Designing an antibody Fv against the pyrin domain of bovine NLRP5

A protein surface that mixes exposed nonpolar groups with charges poses a double problem: a binder must cover the former without stripping water from the latter and leaving them unpaired. The site considered here, on the pyrin domain of NACHT, LRR and PYD domains-containing protein 5 (NLRP5) from Bos taurus, was of this kind, with aromatic and aliphatic side chains set among polar ones on a largely helical surface.

Target sequence: MREAKIAPLSNYGLQWCFEQLGKEEFQTFKALLKEHASESAACSFPLVQVDRADAESLASLLHEHCRASLAWKTSTDIFEKMSLSALSEMARDEMKK

Starting Fv: VH: QVQLVQSGAEVKKPGSSVKVSCKASGGTFTDYYIHWVRQAPGQGLEWIGRIDPDDGTTNYNQKFKGRATITADKSTSTAYMELSSLRSEDTAVYYCARGRESGQNLPAYWGQGTLVTVSS VL: QIQLTQSPSSLSASVGDRVTITCSASSSVFPIYWYQQKPGKAPKAWIYYTSYLYSGVPSRFSGSGSGTDYTLTISSLQPEDFATYYCQQYRNKLWTFGGGTKVEIK

Modelled complex:
Amino acid sequence: MREAKIAPLSNYGLQWCFEQLGKEEFQTFKALLKEHASESAACSFPLVQVDRADAESLASLLHEHCRASLAWKTSTDIFEKMSLSALSEMARDEMKK
Amino acid sequence: QVQLVQSGAEVKKPGSSVKVSCKASGGTFTDYYIHWVRQAPGQGLEWIGRIDPDDGTTNYNQKFKGRATITADKSTSTAYMELSSLRSEDTAVYYCARGRESGQNLPAYWGQGTLVTVSS
Amino acid sequence: QIQLTQSPSSLSASVGDRVTITCSASSSVFPIYWYQQKPGKAPKAWIYYTSYLYSGVPSRFSGSGSGTDYTLTISSLQPEDFATYYCQQYRNKLWTFGGGTKVEIK
Repeated sequence: MREAKIAPLSNYGLQWCFEQLGKEEFQTFKALLKEHASESAACSFPLVQVDRADAESLASLLHEHCRASLAWKTSTDIFEKMSLSALSEMARDEMKK
Repeated sequence: QVQLVQSGAEVKKPGSSVKVSCKASGGTFTDYYIHWVRQAPGQGLEWIGRIDPDDGTTNYNQKFKGRATITADKSTSTAYMELSSLRSEDTAVYYCARGRESGQNLPAYWGQGTLVTVSS
Repeated sequence: QIQLTQSPSSLSASVGDRVTITCSASSSVFPIYWYQQKPGKAPKAWIYYTSYLYSGVPSRFSGSGSGTDYTLTISSLQPEDFATYYCQQYRNKLWTFGGGTKVEIK
């Protein structure tokens, strides 16, 4: 069963957020994520894999290469830059956990 | 603002086909999936399938595989659902829906519904 | 395929009552959505990400849950809340609906 190997709920939270983005919004998020990574040493992940990632694999990349709280903080900052208030609010709540 | 407007009610005979349209406006048609859901009188919501309007890729509920065909026309921002070999059990209101919204809020948008009546 | 079971299938309650309805999944899911539907109308998006209210939804509504068990609660039932409520999950690009819970006036 495809759902038999369900990732931990915290990992799916970021995947869910990315799945809410339209295709153009998702590409914008990825571009801002790469820009954020070049300006900060906090997360070090393979930028080529970001370009090719879908929502599930992008969430996995962030969780594999950043601590969960930092993955959420980074995503919050980007959602705010994109003026995506519903997603930034939810991501901010997750970051505080 | 996103709006989904569906074609009008239809009365069909058993064994025939019906094709319901769903015209989207107020957004980027190719960015989001279009879903089809039906509701028989007095019954719950039943998912039929969905389409990615950008590349035409579809997924169907197994129950409707072989009878339902979902398509999209980018040039008119219109999705279609065709159901063949109609039976009386297919009498229902058919909805198109878009499950996500870009921007500030995350609403789901639903068309107004299309009543399809199958009677002999 | 994931199944969502709602309970009760219907309930009767008075204005002012606290109402709780449940949605149980055949396997672990997260998040879930809730929809409100009134007779003759299309469903309306009500709750997303398990617990967040869509714009315009009154604050007396709340959602919670994790794993396989989720709830929608109305803290003080109002006349306009008499409707059928559906839970839904959206993972693996497929939609699954619960059977619905009809909330009726007592």

Each variant's structure and change in binding were predicted by computation, and neither was measured. Binder residues carry the prefix H: or L: for the heavy or light chain, and target residues carry none. Numbering is sequential along each chain. Every trial began from the best design so far, the incumbent.

Trial 1. The mutation L:S28Y replaced a CDR-L1 serine that had no lasting contact with the target. With the starting design as the baseline, it lowered predicted affinity. The tyrosine lay against Ile6, but the binder shifted, losing hydrogen bonds from L:Tyr49 to Glu94 and from H:Gln104 to the Ser83 backbone. The peripheral contact may not have repaid that rearrangement.

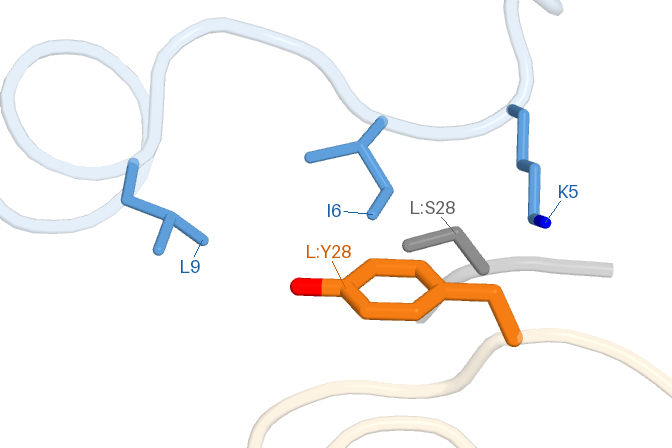
L:S28Y beside Lys5, Ile6 and Leu9, with the old side chain gray, the new one orange and target residues blue. These views use one predicted model apiece and draw its polar contacts as dashes; the discussion ignores those that don't recur across predictions.

Trial 2. H:E101S and H:P107L were made together in CDR-H3, where the glutamate had grazed Gln20 and the proline had no regular partner. Judged against the incumbent, the variant's predicted hold was far looser. No reliable binding arrangement emerged, so contacts could not explain the loss or divide it between the mutations.

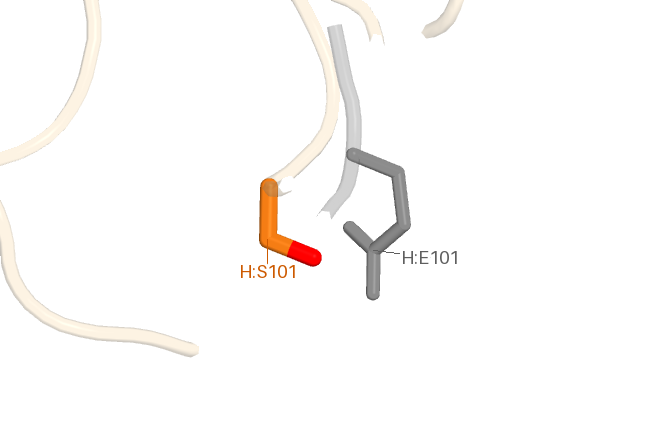
H:E101S, with no target residue near enough to be drawn.

Trial 3. L:Y33V removed a CDR-L1 tyrosine that both rested against Trp16 and hydrogen-bonded to it. The modelled interface became neither stronger nor weaker, and the incumbent stayed. Valine scarcely reached Trp16, but H:Arg100 gained contact with Leu21 and H:Leu106 with Met90, which may have compensated.

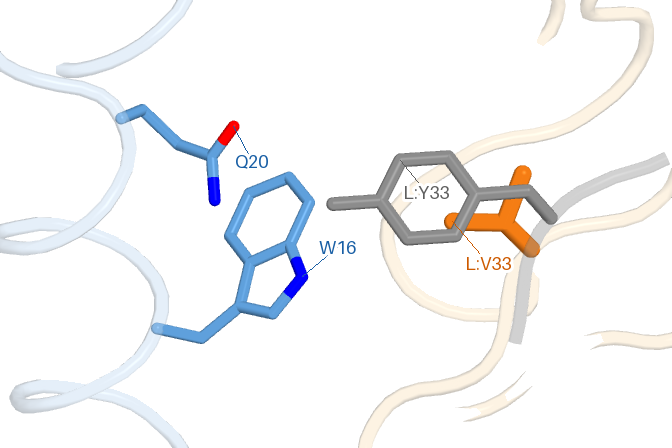
L:Y33V beside Trp16 and Gln20.

Trial 4. H:I34T in CDR-H1 was combined with H:S102T, H:Q104G and H:L106I in CDR-H3. The isoleucine had made no consistent contact, the serine had brushed Glu25, the glutamine had bonded to the Ser83 backbone, and the leucine had lain against Gln20 and Ala86. In comparison to the incumbent, the binder showed essentially no change in predicted affinity and was not kept. In a shifted pose, the backbones of H:Gly104, H:Asn105 and H:Ile106 bonded to Gln20, and H:Ile106 met Trp16 while L:Tyr48 left it. One set of contacts seemed to have replaced another of similar worth.

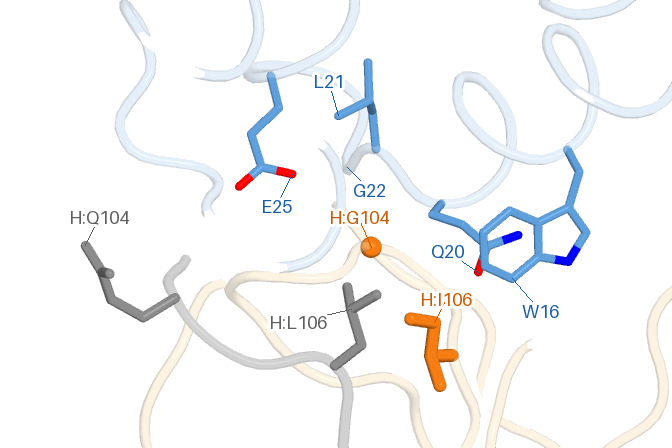
H:Q104G and H:L106I near Trp16, Gln20 and Glu25, with the old binder overlaid on the new pose.

Trial 5. H:E101S was made alone, removing the CDR-H3 glutamate that had grazed Gln20. Relative to the incumbent, it raised predicted affinity and was carried forward. Serine only skimmed Glu25, so new contacts hardly explained the gain; removing a negative charge near that acidic residue may have helped. The result also implicated H:P107L in the loss in trial 2, at least in that sequence background.

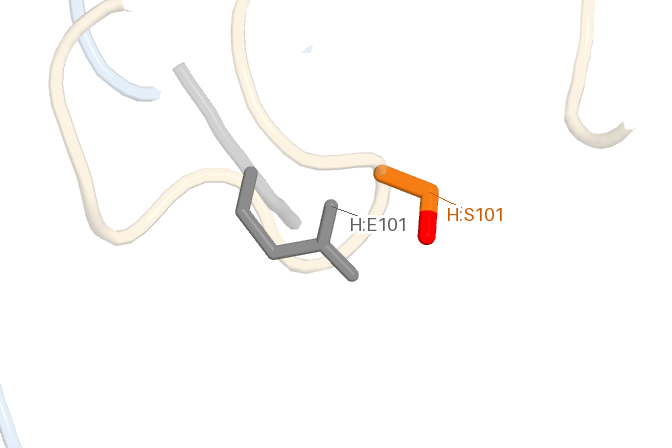
H:E101S as a single mutation, with no target residue within drawing range.

Trial 6. H:D31N neutralized a CDR-H1 aspartate at the fringe of Gly22, Lys23 and Glu24. Judged against the incumbent, the variant's computed hold was looser. Asparagine lay against Glu24, and its backbone bonded to that of Lys23. These contacts did not explain the loss, particularly as removing an acid near Glu24 might have been expected to help.

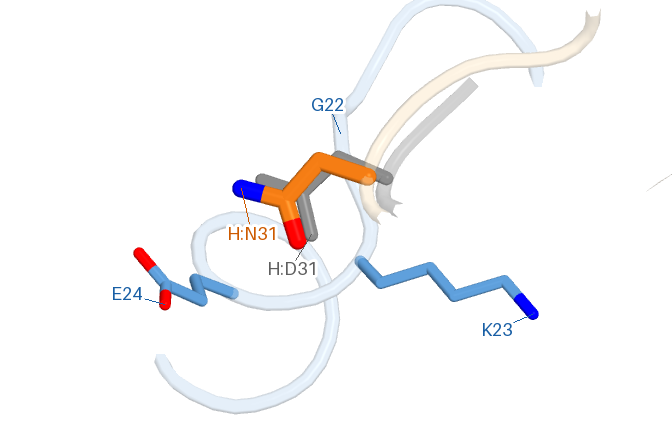
H:D31N beside Gly22, Lys23 and Glu24.

Trial 7. H:D54Y in CDR-H2 was paired with H:G103I in CDR-H3. The aspartate had been in slight contact with Lys23, and the glycine with Gln20, Glu25 and Leu87. Under these mutations, the modelled interface became weaker. Tyrosine leaned on Lys23 and isoleucine on Ala86. Losing a compact polar partner for the lysine, or the backbone freedom of glycine, could have outweighed the added packing.

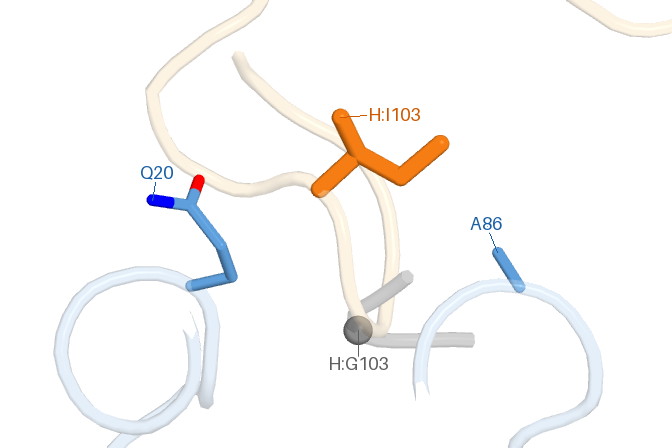
H:G103I near Gln20 and Ala86, with the old binder overlaid on the new pose.

Trial 8. L:R91Y replaced a CDR-L3 arginine that lightly touched Pro8, Leu9 and Tyr12. In comparison to the incumbent, the binder showed a loss of predicted affinity. Tyrosine settled against Ile6, Leu9 and Tyr12 and bonded to the Ala7 backbone, but the binder moved and H:Tyr32 left Gly22. A better local fit may have come at the expense of the overall placement.

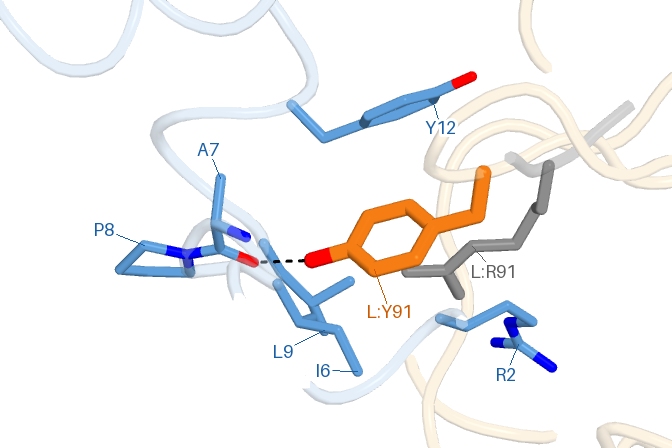
L:R91Y among Ile6, Ala7, Pro8, Leu9 and Tyr12.

Trial 9. H:D31W put a large aromatic ring in place of the aspartate bordering Gly22, Lys23 and Glu24. With the incumbent as the baseline, it lowered predicted affinity. Tryptophan rested on Glu24, as asparagine had. That such different replacements both lost ground suggested a role for the aspartate that its direct contacts did not reveal.

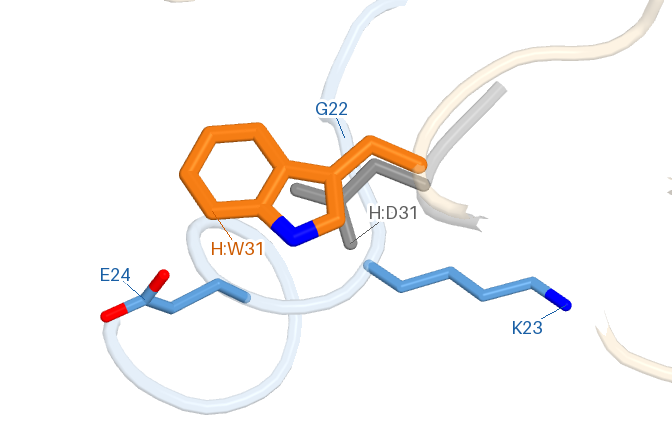
H:D31W beside Gly22, Lys23 and Glu24.

Trial 10. H:D31N and L:R91Y were combined, replacing the aspartate near Gly22 to Glu24 and the arginine near Pro8, Leu9 and Tyr12. Judged against the incumbent, the variant's predicted hold was looser. Asparagine made only marginal contact, and tyrosine bonded to Arg2. The binder shifted, separating H:Tyr32 from Gly22 and L:Pro31 from Tyr12, which may have contributed to the loss.

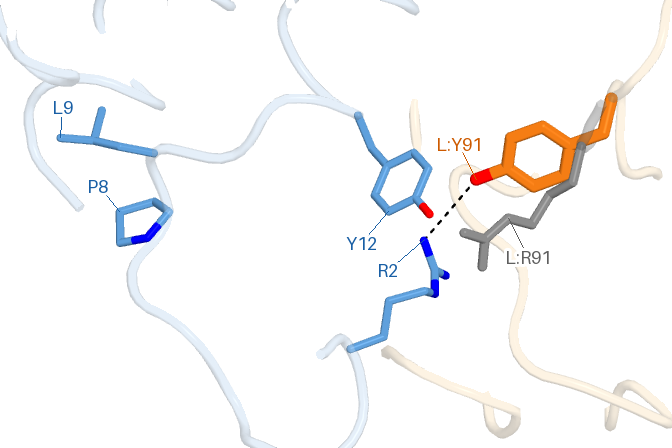
L:R91Y beside Arg2, Pro8, Leu9 and Tyr12.

Trial 11. H:Q104A and H:L106I altered CDR-H3, where the glutamine had skirted Gln20 and Leu84 to Ala86, and the leucine had rested on Gln20. Under this pair, the computed interface became weaker. Alanine met Ala86, and isoleucine covered Trp16 and Gln20 in a shifted pose. The extra packing offered no clear reason for the decline.

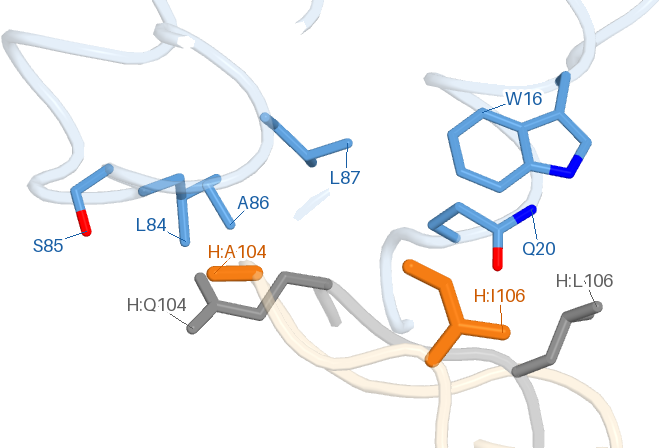
H:Q104A and H:L106I near Trp16, Gln20 and Leu84 to Leu87.

Trial 12. H:S102K lengthened and charged a CDR-H3 residue that had just reached Glu25 and Leu84. In comparison to the incumbent, the binder showed a large loss of predicted affinity. It could no longer be placed on the target with confidence. Although Glu25 offered an opposite charge, lysine may have been too long for the space; the small threonine had been tolerated among the mutations of trial 4.

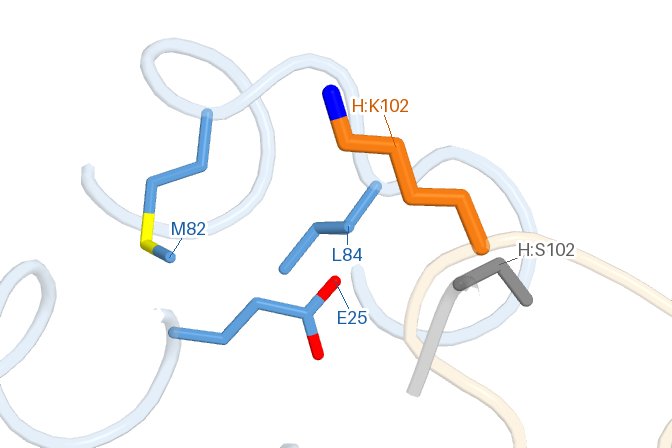
H:S102K near Glu25, Met82 and Leu84.

Trial 13. H:T30W in CDR-H1, H:S101K and H:Q104S in CDR-H3, and L:Y49W in CDR-L2 were made together. The heavy-chain residues had lightly touched Lys23, Glu25, and the surface around Gln20 and Ala86, respectively, while the tyrosine had covered Trp16 and Met90 and bonded to Glu94. Relative to the incumbent, the set sharply lowered predicted affinity. No dependable pose remained. Added bulk could have disrupted the fit, but no single mutation could be blamed.

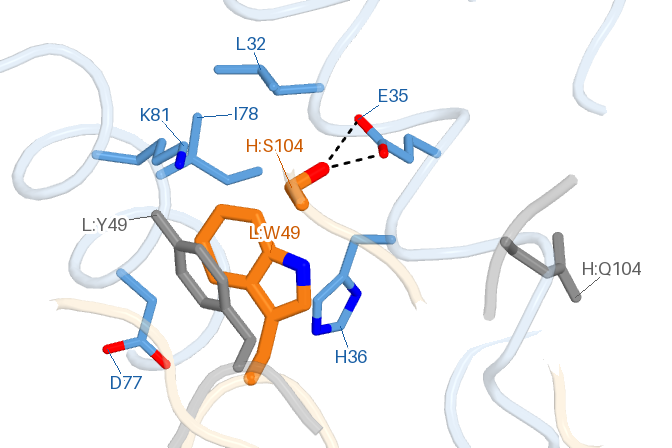
L:Y49W and H:Q104S with Leu32, Glu35, His36, Asp77, Ile78 and Lys81, the old binder overlaid on the new pose.

Trial 14. H:G103V replaced the glycine near Gln20, Glu25 and Leu87, and L:Y49F removed the hydroxyl from the tyrosine contacting Trp16, Met90 and Glu94. Judged against the incumbent, the variant's modelled hold was far looser. Its placement was too uncertain for contacts to be assigned. As in trial 7, a branched side chain at H:103 may have strained the loop, although the missing hydroxyl could also have mattered.

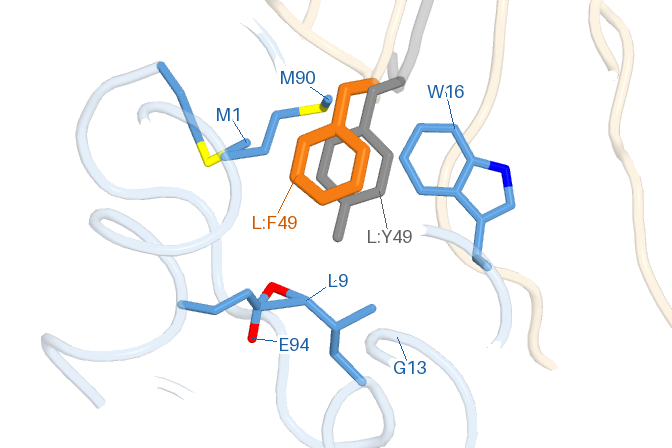
L:Y49F near Gly13, Trp16, Met90 and Glu94.

Trial 15. H:Q104F put a phenyl ring where glutamine had skirted Gln20 and Leu84 to Ala86. Under this mutation, the predicted interface became weaker. Phenylalanine reached Trp16, Ala86 and Met90, while the binder shifted and H:Tyr32 lost Gly22. The ring suited this nonpolar patch chemically, but accommodating it may have compromised the fit elsewhere.

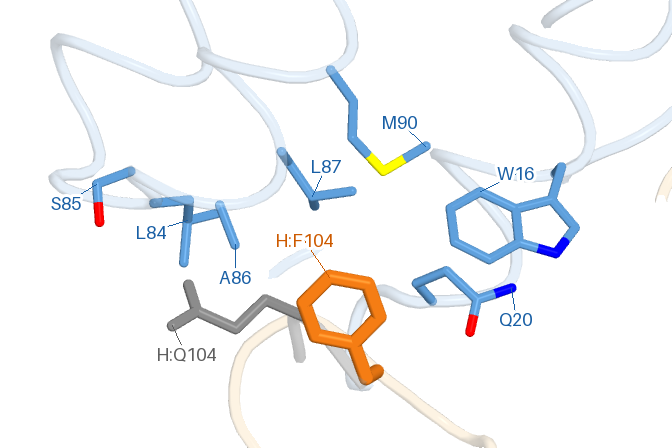
H:Q104F near Trp16, Gln20, Ala86 and Met90.

Trial 16. H:P107L was combined with L:P31A in CDR-L1, L:S51K in CDR-L2 and L:R91Y in CDR-L3. H:Pro107 and L:Ser51 had lacked persistent contacts, L:Pro31 had rested on Tyr12 and Trp16, and L:Arg91 had brushed Pro8, Leu9 and Tyr12. In comparison to the incumbent, the binder showed a gain in predicted affinity, and all four mutations were carried forward. In a new pose, L:Lys51 formed salt bridges with Glu89 and Asp93, L:Ala31 met Trp16, and L:Tyr91 met Tyr12, while H:Leu107 still had no steady partner. H:Gln104 and H:Asn105 bonded to Gln20, and L:Tyr33 left Trp16. Charge pairing was a plausible contributor, but was never tested alone. H:P107L and L:R91Y had both appeared in poorer variants, so their effects may have depended on the other mutations.

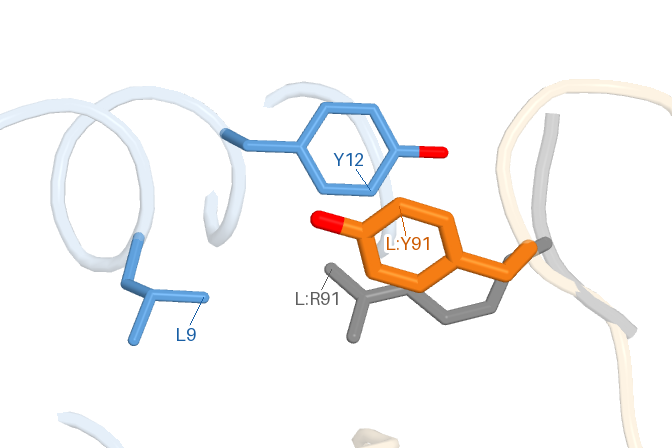
L:R91Y near Leu9 and Tyr12, with the old binder overlaid on the new pose.

Trial 17. H:N105K replaced the CDR-H3 asparagine that lay against Gln20 and hydrogen-bonded to it. Predicted affinity stayed about at the incumbent's baseline, and the mutation was not kept. Lysine still rested on Gln20 but bonded to the Glu19 backbone. As the binder shifted, new bonds from CDR-L1 to Arg2 may have offset losses that included the salt bridge from H:Asp54 to Lys23.

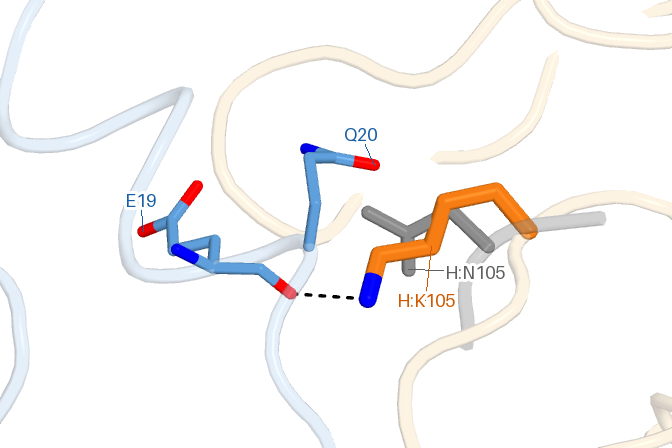
H:N105K beside Glu19 and Gln20.

Trial 18. H:D54Q and L:Y49M replaced the aspartate paired with Lys23 and the tyrosine that now covered Trp16, Gln20, Ala86, Leu87 and Met90. Judged against the incumbent, the variant's predicted hold was firmer, and both mutations were carried forward. Glutamine held Lys23 through a hydrogen bond, and methionine retained the nonpolar contacts without packing against Gln20. Its flexible side chain may have fitted the patch better than a rigid ring, though the two mutations were not separated.

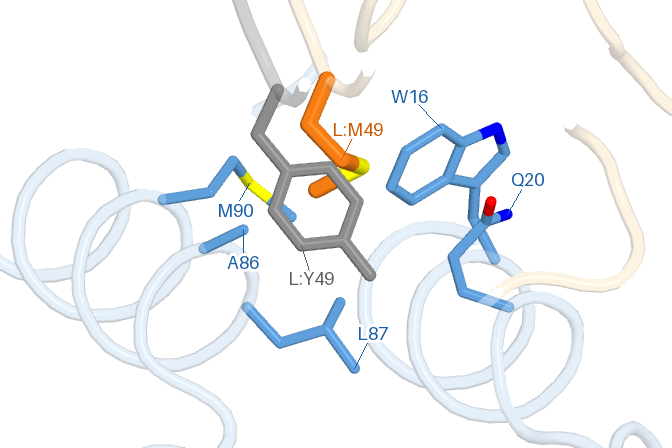
L:Y49M among Trp16, Gln20, Ala86, Leu87 and Met90.

Trial 19. L:Y90R replaced a CDR-L3 tyrosine that lay across Trp16 and Glu19, bonding to the former through its backbone and the latter through its side chain. Under this mutation, the modelled interface became much weaker. Arginine kept the backbone bond and formed a salt bridge with Glu19, but no longer packed against Trp16. The ion pair probably could not replace the burial of aromatic surface.

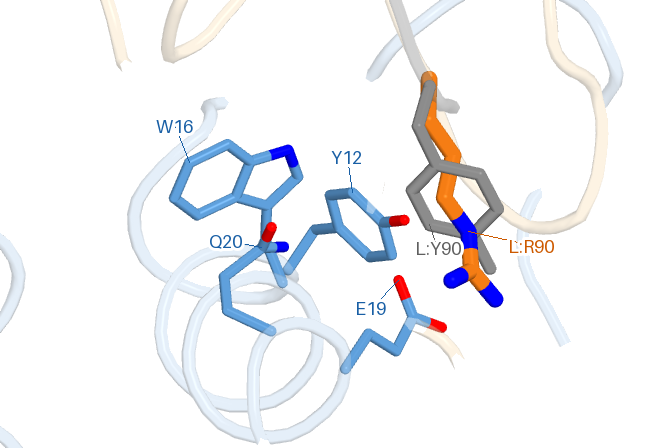
L:Y90R near Tyr12, Trp16, Glu19 and Gln20.

The best design was that of trial 18, carrying H:D54Q, H:E101S, H:P107L, L:P31A, L:Y49M, L:S51K and L:R91Y. It was predicted to bind far better than the starting Fv, with moderate confidence in the modelled interface.

Final Fv: VH: QVQLVQSGAEVKKPGSSVKVSCKASGGTFTDYYIHWVRQAPGQGLEWIGRIDPQDGTTNYNQKFKGRATITADKSTSTAYMELSSLRSEDTAVYYCARGRSSGQNLLAYWGQGTLVTVSS VL: QIQLTQSPSSLSASVGDRVTITCSASSSVFAIYWYQQKPGKAPKAWIYMTKYLYSGVPSRFSGSGSGTDYTLTISSLQPEDFATYYCQQYYNKLWTFGGGTKVEIK

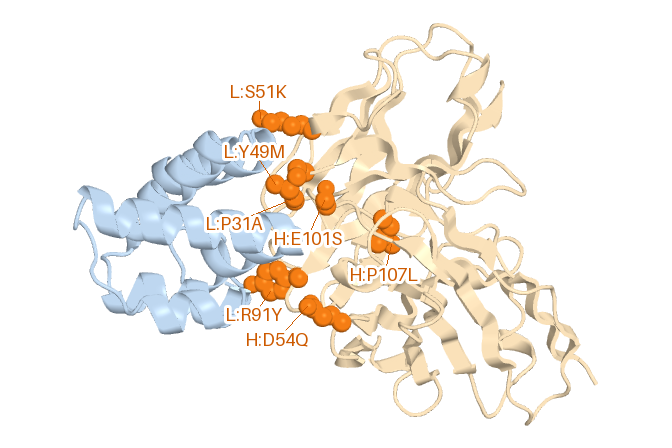
The whole final complex, with the target pale blue, the binder pale orange and side chains that differ from the start as orange spheres.

The predictions favored a light chain that covered the target's nonpolar surface: flexible, hydrophobic L:Met49 against Trp16, Ala86, Leu87 and Met90, small L:Ala31 against Trp16, and aromatic L:Phe30, L:Tyr90 and L:Tyr91 around Tyr12 and Trp16. Of these, the ring at L:90 had the clearest support from a single mutation. Polar partners completed the interface, with L:Lys51 and L:Tyr52 facing Glu89, H:Asp52 and H:Gln54 holding Lys23, and L:Tyr33, H:Asn105 and the H:Gln104 backbone bonding to Gln20.

In the heavy chain, the predictions also favored aspartate at H:31 and small residues from H:101 to H:103, although the case for glycine at H:103 rested on paired mutations. They disfavored lysine at H:102, arginine at L:90, and added aromatic bulk at L:28, H:31 or H:104. Extra contacts at a mutated residue often accompanied weaker predicted binding, so a side chain was best judged together with its effect on the rest of the interface.